# Changing a nanobody against Puccinia thioredoxin

The target was thioredoxin from Puccinia.

Target sequence: MRYNGLQQAFPSVSLENKPIVIEFWAAWCASCKHIGPTFEGLSDQWSHKLTFVLVDVDDKAFGFEFSRGHGVRAMPTFQIIVDGVKVSELVGADQEKLVRWLLDCFRV

Starting nanobody, numbered sequentially along its chain: QVQLQESGGGLVQAGGSLRLSCAASGSDGIIKIMGWYRQAPGKQREFVAISYKDDTKYAGSVKGRFTISRDNAKNTVYLQMNSLEPEDTAVYYCNVLYNFDQYWGQGTQVTVSA

In silico complex, binder last:
Amino acid sequence: MRYNGLQQAFPSVSLENKPIVIEFWAAWCASCKHIGPTFEGLSDQWSHKLTFVLVDVDDKAFGFEFSRGHGVRAMPTFQIIVDGVKVSELVGADQEKLVRWLLDCFRV
Amino acid sequence: QVQLQESGGGLVQAGGSLRLSCAASGSDGIIKIMGWYRQAPGKQREFVAISYKDDTKYAGSVKGRFTISRDNAKNTVYLQMNSLEPEDTAVYYCNVLYNFDQYWGQGTQVTVSA
């Protein structure tokens, strides 16, 4: 369920579509494993308002091409997608930056 | 809670210009994500432009012709539409993301005659 969520990123528009938060990761990426619990915690807290998705950049069926199309060059990379449009991006595994970045986008 | 009021639509000849405005009321502070979408008859609504902080993004079909801007003091977003073409005919919708919720305006009709 957390994978393969974004095959039609634009412009499949619905008034009920939640913003999407994507983590691009790789299985051998130590920083990705370190930040994983933080991303999962944000998902637990905010999934009623946001859709959280993990994309494996080495996945040949979907993730590899998808991550290239989204301009991903380093892991982990996080992106916020609103109605199919990337509005913000964060690169790196800093837990406090991740939390601030996400909340800063959506909180007043 | 947040209410959006669009204005500035109308009828214009091809090659002309229009400026759309969308004023947001009922928010407690500056709205960070504001944008424009449009829907032509019989088609799905499509992205036009979005503003987030100092960043702007445009649909390929309008890049170079349309400019999104904002006035944070008025919580108002604008869409300057230049070099209008008949294919730009649509209902234009203002969209904001405020405190994790999306809000949509009622839409304003833009009609571009040949």
């Amino acid at each position: 369920m957390r994978y393969n969520g974004l095959q039609q990123a634009f412009p499949s528009v619905s008034l009920e579509n939640k913003p999407i938060v994507i983590e691009f990761w790789a299985a051998w990426c130590a920083s990705c494993k370190h930040i994983g619990p933080t991303f999962e915690g944000l998902s637990d807290q905010w999934s009623h308002k946001l859709t959280f998705v993990l994309v494996d950049v080495d996945d040949k069926a979907f993730g590899f091409e998808f991550s290239r199309g989204h301009g991903v060059r380093a892991m982990p990379t996080f992106q916020i997608i609103v109605d199919g449009v990337k509005v913000s991006e964060l690169v790196g595994a800093d837990q406090e930056k991740l939390v601030r970045w996400l909340l800063d986008c959506f909180r007043v | 809670q947040v209410q959006l009021q669009e204005s500035g639509g109308g009828l214009v000849q091809a090659g002309g210009s229009l400026r759309l405005s969308c004023a947001a009321s009922g928010s407690d502070g500056i709205i960070k994500i504001m944008g424009w979408y449009r829907q032509a008859p019989g088609k799905q609504r499509e992205f036009v432009a979005i503003s987030y902080k100092d960043d702007t993004k445009y649909a390929g079909s309008v890049k170079g012709r349309f400019t999104i801007s904002r006035d944070n003091a008025k919580n108002t977003v604008y869409l300057q539409m230049n070099s209008l073409e008949p294919e730009d005919t649509a209902v234009y919708y203002c969209n904001v993301l405020y405190n994790f919720d999306q809000y949509w305006g009622q839409g304003t009709q833009v009609t571009v005659s040949a």

Every structure and every effect on binding described here was predicted by computer, not measured.

## Design 1: K53->S

The binder's K53, in CDR2, formed a salt bridge with the target's D104. With serine in its place, the design underperformed the starting nanobody in silico.

S53 made no lasting contact, and the binder's K32 also lost its bridge to D104 and its hydrogen bond to the target's R107 backbone. Losing the charge pairing around D104 was the likely cost. The starting nanobody remained the running best.

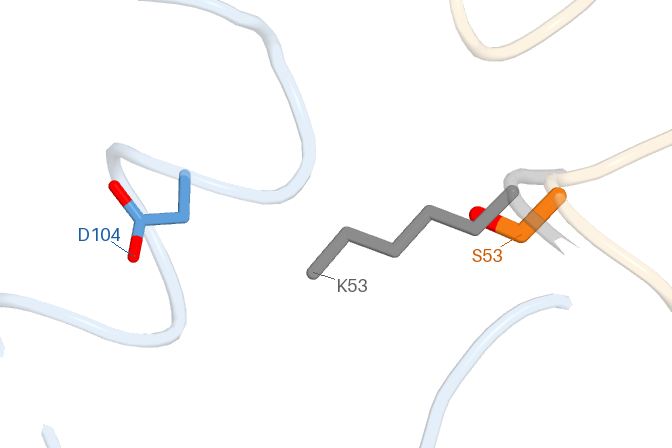
K53->S beside the target's D104, with the old side chain in gray, the new one in orange and target residues in blue. Dashes in these pictures mark polar contacts in a single prediction; some don't hold up in repeat predictions, and the text doesn't count them.

## Design 2: K57->D and L97->D

K57 in CDR2 lay against the target's V85 and K86, while L97 in CDR3 rested on its P19, V82 and F106. Both became aspartate, and the modelled interaction got much weaker.

No reliable pose emerged. Burying a charge among the greasy neighbours of L97 was a plausible cause, though the changes were not separated. Neither was kept.

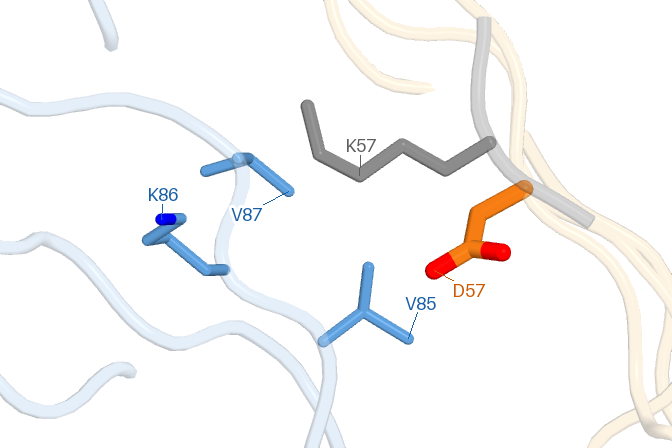
K57->D with the target's V85, K86 and V87.

## Design 3: Q102->R

Q102 in CDR3 hydrogen-bonded to the backbone of the target's N17. The arginine version outperformed the running best in silico.

R102 preserved that bond and added a salt bridge with the target's D83. Arginine's long, charged side chain could serve both partners, which probably explained the gain. The binder's I33 and I50 also picked up contacts with the target's F106 and V82, respectively. This became the running best.

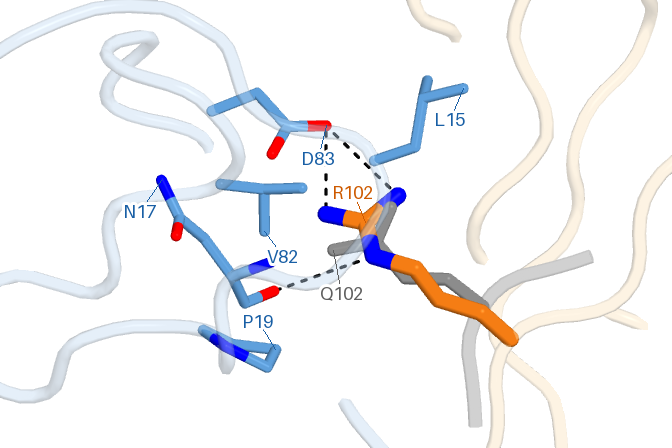
Q102->R among the target's L15, N17, P19, V82 and D83.

## Design 4: F100->K

The ring of F100, in CDR3, nestled among the target's W46, K49, L50, L103, F106 and R107. Lysine here made the modelled interaction far weaker.

The binder could no longer be placed with confidence. A positive charge presumably suited neither this largely hydrophobic pocket nor the basic residues bordering it. F100 stayed.

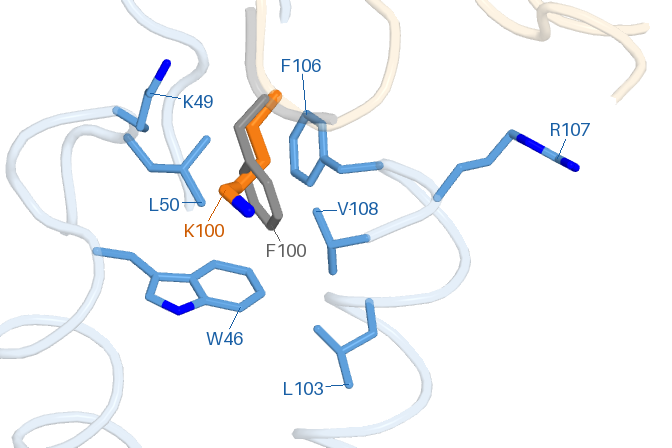
F100->K with the target's W46, K49, L50, L103, F106 and R107.

## Design 5: I33->L

I33 in CDR1 touched the target's C105 and F106. With leucine, the design performed about as well as the running best in silico.

L33 kept F106 and exchanged C105 for the target's V87. An equally large hydrophobic side chain apparently did the same job, and the change was not adopted.

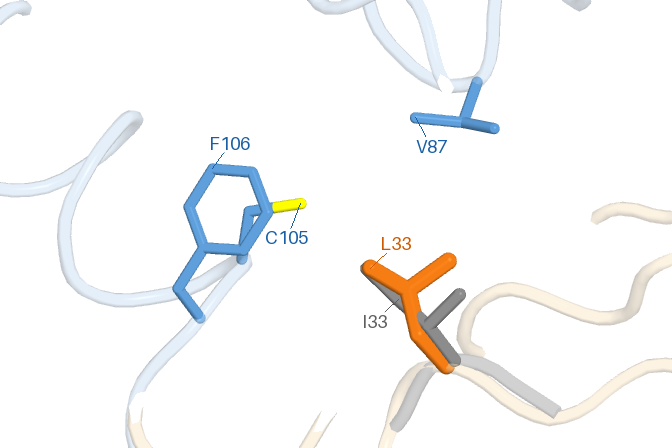
I33->L near the target's V87, C105 and F106.

## Design 6: K32->R and N99->M

K32 in CDR1 hydrogen-bonded to the backbone of the target's D104 and R107. N99 in CDR3 shared a backbone-to-backbone hydrogen bond with the target's F106. When both were changed, the modelled interaction got stronger.

R32 formed a salt bridge with D104 and lay along D104, C105 and R107, despite sharing the last one's charge. M99 retained the backbone bond and added a nonpolar contact with the target's V108. The binder's I30 also gained a backbone hydrogen bond to R107. Either change could have supplied the benefit, and both entered the running best.

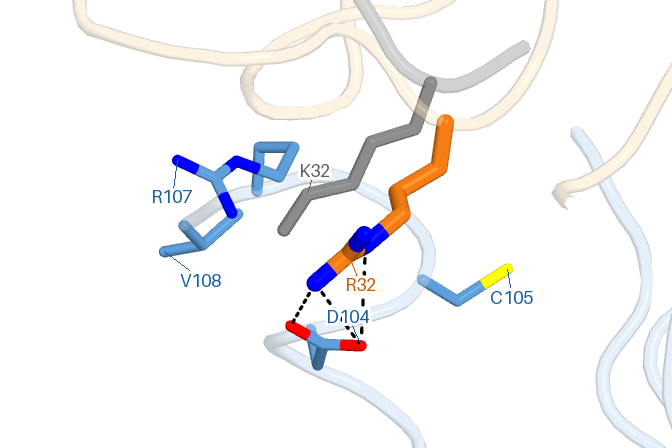
K32->R with the target's D104, C105, R107 and V108.

## Design 7: G29->K

G29 in CDR1 only grazed the target's R107. Giving it a lysine side chain produced a design that outperformed the running best in silico.

K29 lay against R107. Since both were positive, any benefit from that contact probably came from lysine's hydrocarbon stem, although replacing glycine might also have steadied the loop. The change was carried forward.

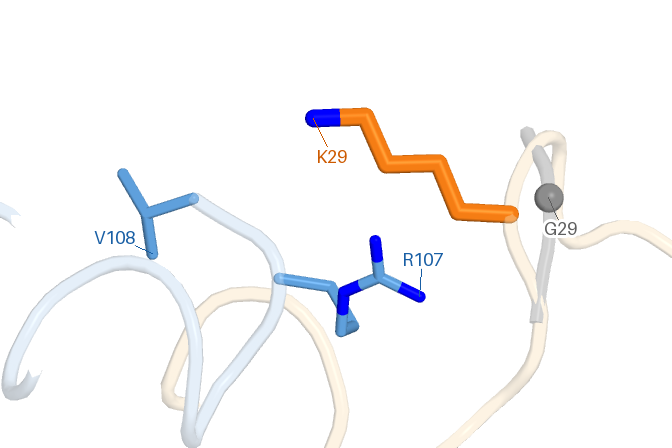
G29->K beside the target's R107 and V108.

## Design 8: I33->N

In the running best, the binder's I33 leaned on the target's F106. The asparagine version underperformed by a wide margin in silico.

N33 hydrogen-bonded to the target's C105 backbone but left F106, and the binder's I50 lost the target's V82. Given that leucine had been tolerated, the position seemed to need hydrophobic contact, for which a hydrogen bond was a poor substitute. I33 was retained.

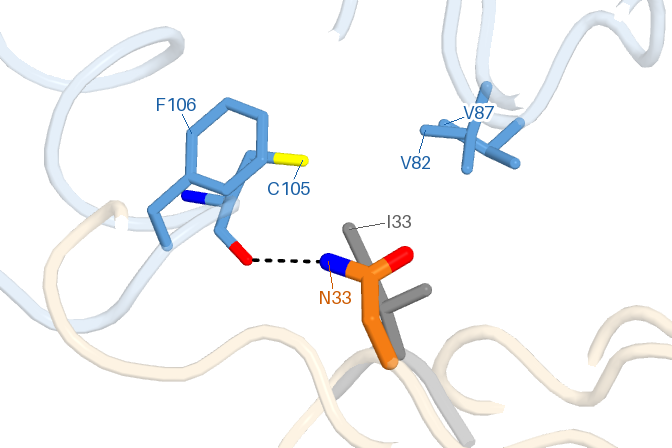
I33->N among the target's V82, V87, C105 and F106.

## Design 9: F100->T

The binder's F100 now contacted the target's W46, K49, L50, L103, F106 and V108. Threonine left the modelled interaction much weaker.

T100 still touched W46, K49, L50 and F106, but not L103 or V108. A small, partly polar side chain probably left the pocket underfilled, and the change was dropped.

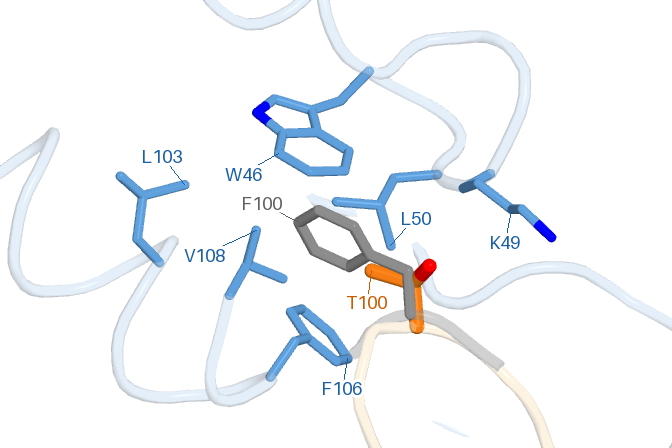
F100->T with the target's W46, K49, L50, L103, F106 and V108.

## Design 10: K57->M

The binder's K57 rested on the target's V85 and hydrogen-bonded to its K86 backbone. After the change to methionine, the modelled interaction was essentially unchanged.

M57 kept the V85 contact without the hydrogen bond, suggesting that neither that bond nor the positive charge mattered much. The running best kept its lysine.

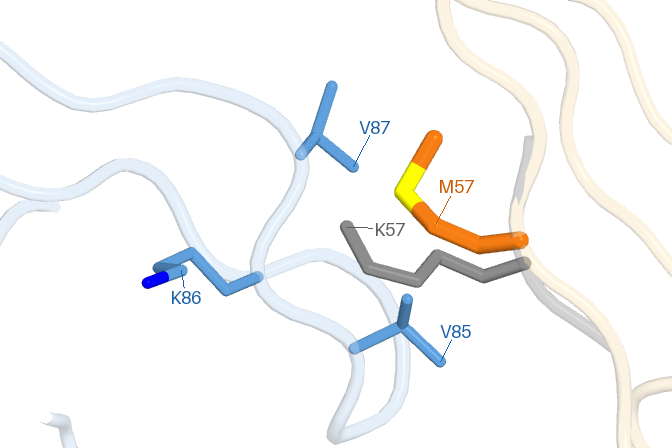
K57->M along the target's V85, K86 and V87.

## Design 11: Y52->P and K57->Q

Y52 in CDR2 covered the target's V87, S88 and C105, and K57 met its V85 and K86. Changing both gave a design that underperformed in silico.

P52 had no persistent contact, while Q57 touched only V85. Methionine had given up the same K86 bond harmlessly, so the missing ring or proline's backbone constraint was the likelier cause, though neither change was tried alone. Both were discarded.

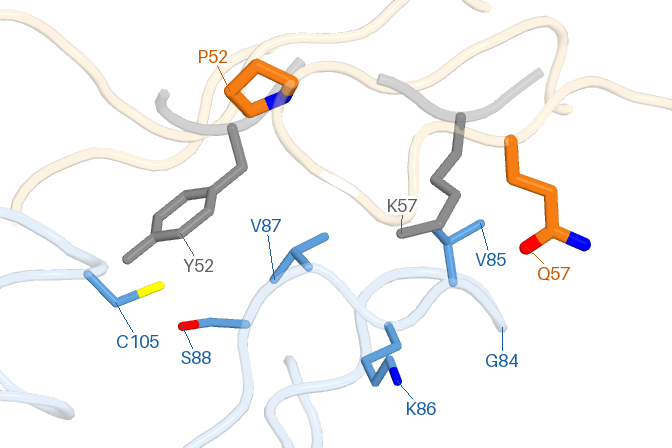
Y52->P and K57->Q with the target's V85, K86, V87, S88 and C105.

## Design 12: I30->L

I30 in CDR1 used its backbone to hydrogen-bond with the target's R107. The leucine version was roughly level with the running best in silico.

L30 made the same bond, as might be expected of a contact that did not involve the side chain. The change was not taken up.

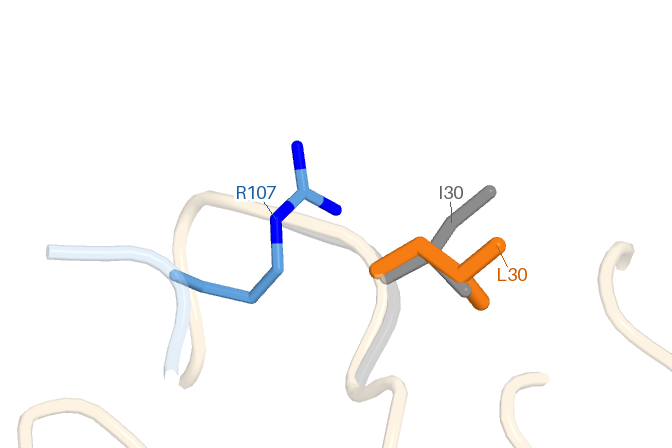
I30->L next to the target's R107.

## Design 13: I50->N

I50 in CDR2 sat against V82 and V87, in the target's strands. With asparagine there, the modelled interaction got weaker.

N50 only brushed V87. Valine side chains offer an amide no hydrogen-bonding partner, so hydrophobic contact was probably lost with nothing in return. Isoleucine stayed.

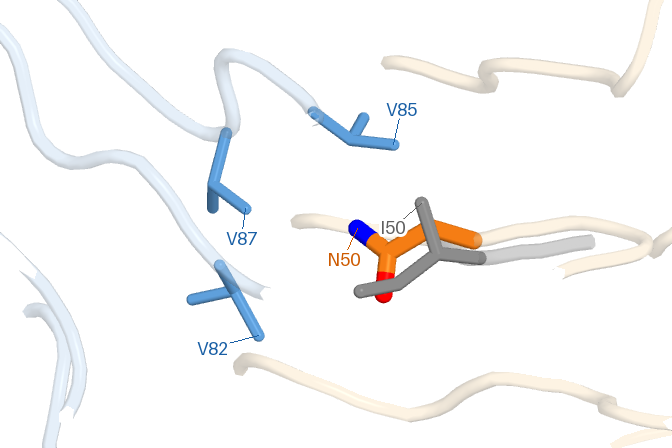
I50->N facing the target's V82, V85 and V87.

## Design 14: R102->Q

The binder's R102 linked the target's N17 backbone and D83 side chain. Restoring the original glutamine made the design underperform heavily in silico.

Q102 still bonded to N17, but the salt bridge was gone. Together with design 3, this pointed to the D83 charge pair as arginine's main contribution. R102 remained.

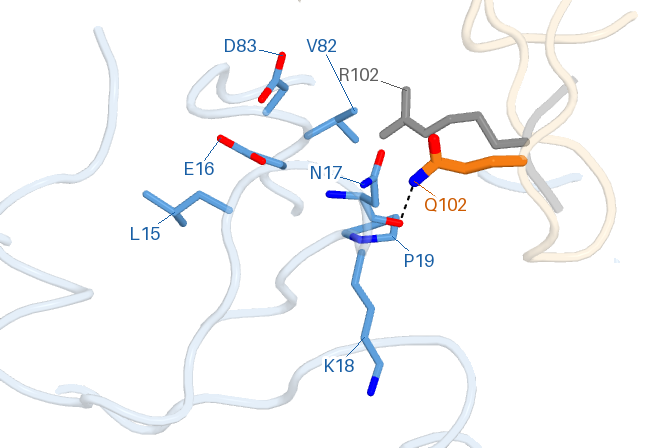
R102->Q with the target's L15, N17, P19, V82 and D83.

## Design 15: I30->T

The binder's I30, with its backbone bond to the target's R107, was next changed to threonine. The modelled interaction stayed about the same.

T30 preserved the bond. With a polar residue tolerated as readily as leucine, this side chain appeared to matter little. The running best was unchanged.

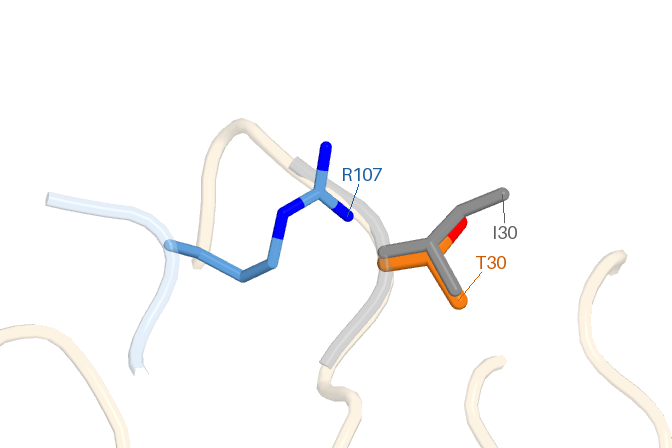
I30->T beside the target's R107.

## Design 16: Y98->A

Y98 in CDR3 lay against the target's R107. Trimmed to alanine, it gave a design that underperformed in silico.

A98 lost R107 and made only glancing contact with the target's F106. An aromatic ring offers arginine a broad face that a methyl group cannot, which likely accounted for the loss. Y98 was kept.

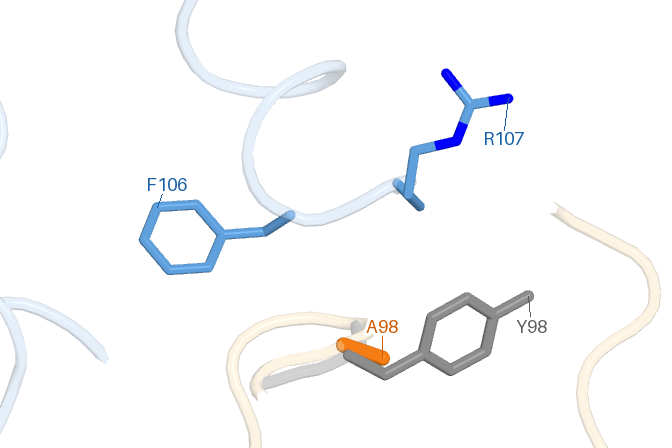
Y98->A near the target's F106 and R107.

## Design 17: Y98->G and F100->Y

The binder's Y98 touched the target's R107, and F100 filled the pocket around the target's W46. With both replaced, the modelled interaction became far weaker.

G98 scarcely reached the target's F106 and V108. Y100 touched W46 and made a backbone hydrogen bond to K49, but lost the rest of the pocket. The binder's D101 also lost its salt bridge with K49. New CDR1 contacts with the target's tail evidently did not compensate. This design alone could not apportion the blame, and neither change was kept.

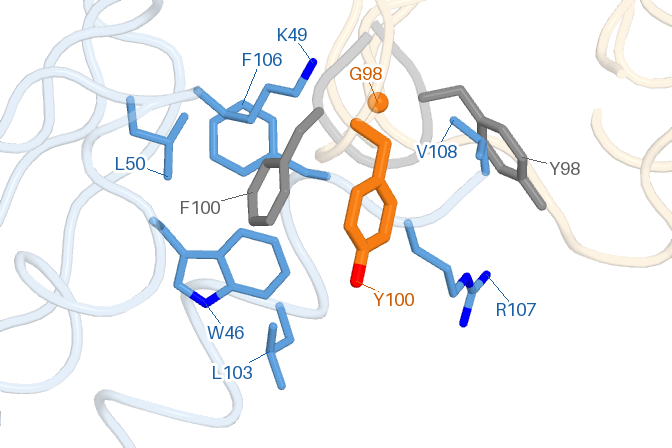
Y98->G and F100->Y with the target's W46, K49, L50, F106, R107 and V108.

## Design 18: F100->Y

Here the binder's F100, seated among the target's W46, K49, L50, L103, F106 and V108, became tyrosine with no other change. The design greatly underperformed in silico.

Y100 kept all those neighbours except L103, so the contacts hardly explained a loss this large. Perhaps the hydroxyl was too bulky or too polar for the pocket. This change was thus sufficient for a large loss without Y98->G, and F100 stayed.

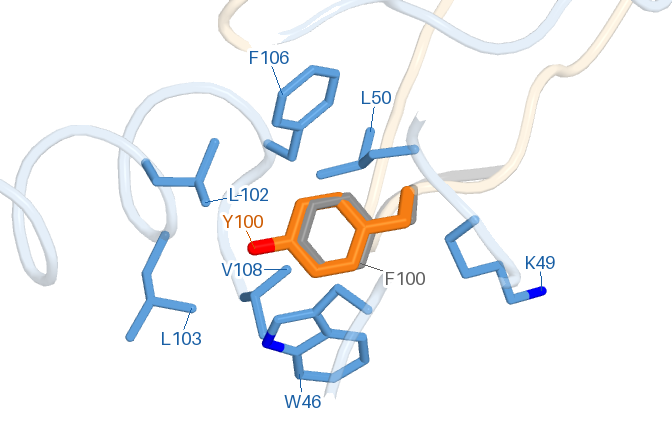
F100->Y among the target's W46, K49, L50, L103, F106 and V108.

## Design 19: R32->D

The binder's R32 made a salt bridge and a hydrogen bond with the target's D104, touched C105, and sat close to the like-charged R107. Reversing its charge weakened the modelled interaction.

D32 formed a salt bridge with R107 but lost D104 and C105. Those lost contacts were apparently worth more than turning a repulsion into an attraction. R32 was retained.

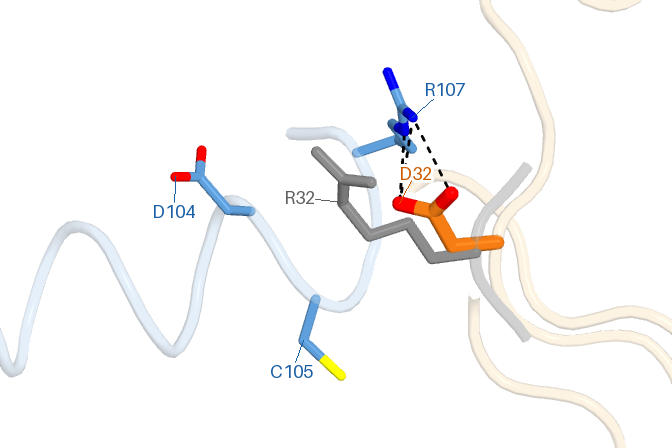
R32->D with the target's D104, C105 and R107.

## The overall best design

Design 7 was the overall best, carrying G29->K, K32->R, N99->M and Q102->R. It far outperformed the starting nanobody in silico, and its interface was predicted with confidence.

Final sequence: QVQLQESGGGLVQAGGSLRLSCAASGSDKIIRIMGWYRQAPGKQREFVAISYKDDTKYAGSVKGRFTISRDNAKNTVYLQMNSLEPEDTAVYYCNVLYMFDRYWGQGTQVTVSA

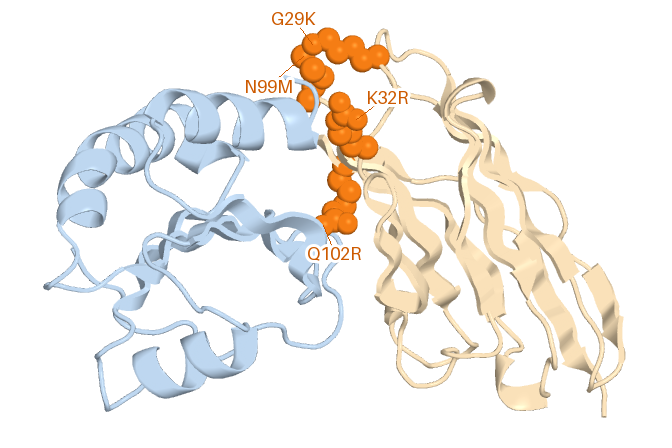
The final complex, with the target in pale blue, the binder in pale orange and the side chains that differ from the start as orange spheres.

## What this target wants from a binder

The predictions favored a hydrophobic core, anchored by phenylalanine at binder position 100 in the pocket around the target's W46, L50, L103 and F106. They also favored isoleucine or leucine at 33, isoleucine at 50 and tyrosine at 98. The binder's Y52 and L97 looked worth preserving, though each was changed only alongside another residue.

Around that core, the predictions favored positive side chains facing the target's acids: arginine at binder position 102 for D83, and K53 and R32 for D104. Lysine was preferred to glycine at 29, while M99 helped, if at all, in a pairing with R32 that was never separated. Position 30 tolerated leucine and threonine, and 57 tolerated methionine.

The predictions argued against lysine, threonine or even tyrosine at binder position 100, asparagine at 33 or 50, and shrinking Y98. They also disfavored giving up the salt bridges to the target's D83 or D104, even in exchange for one with R107.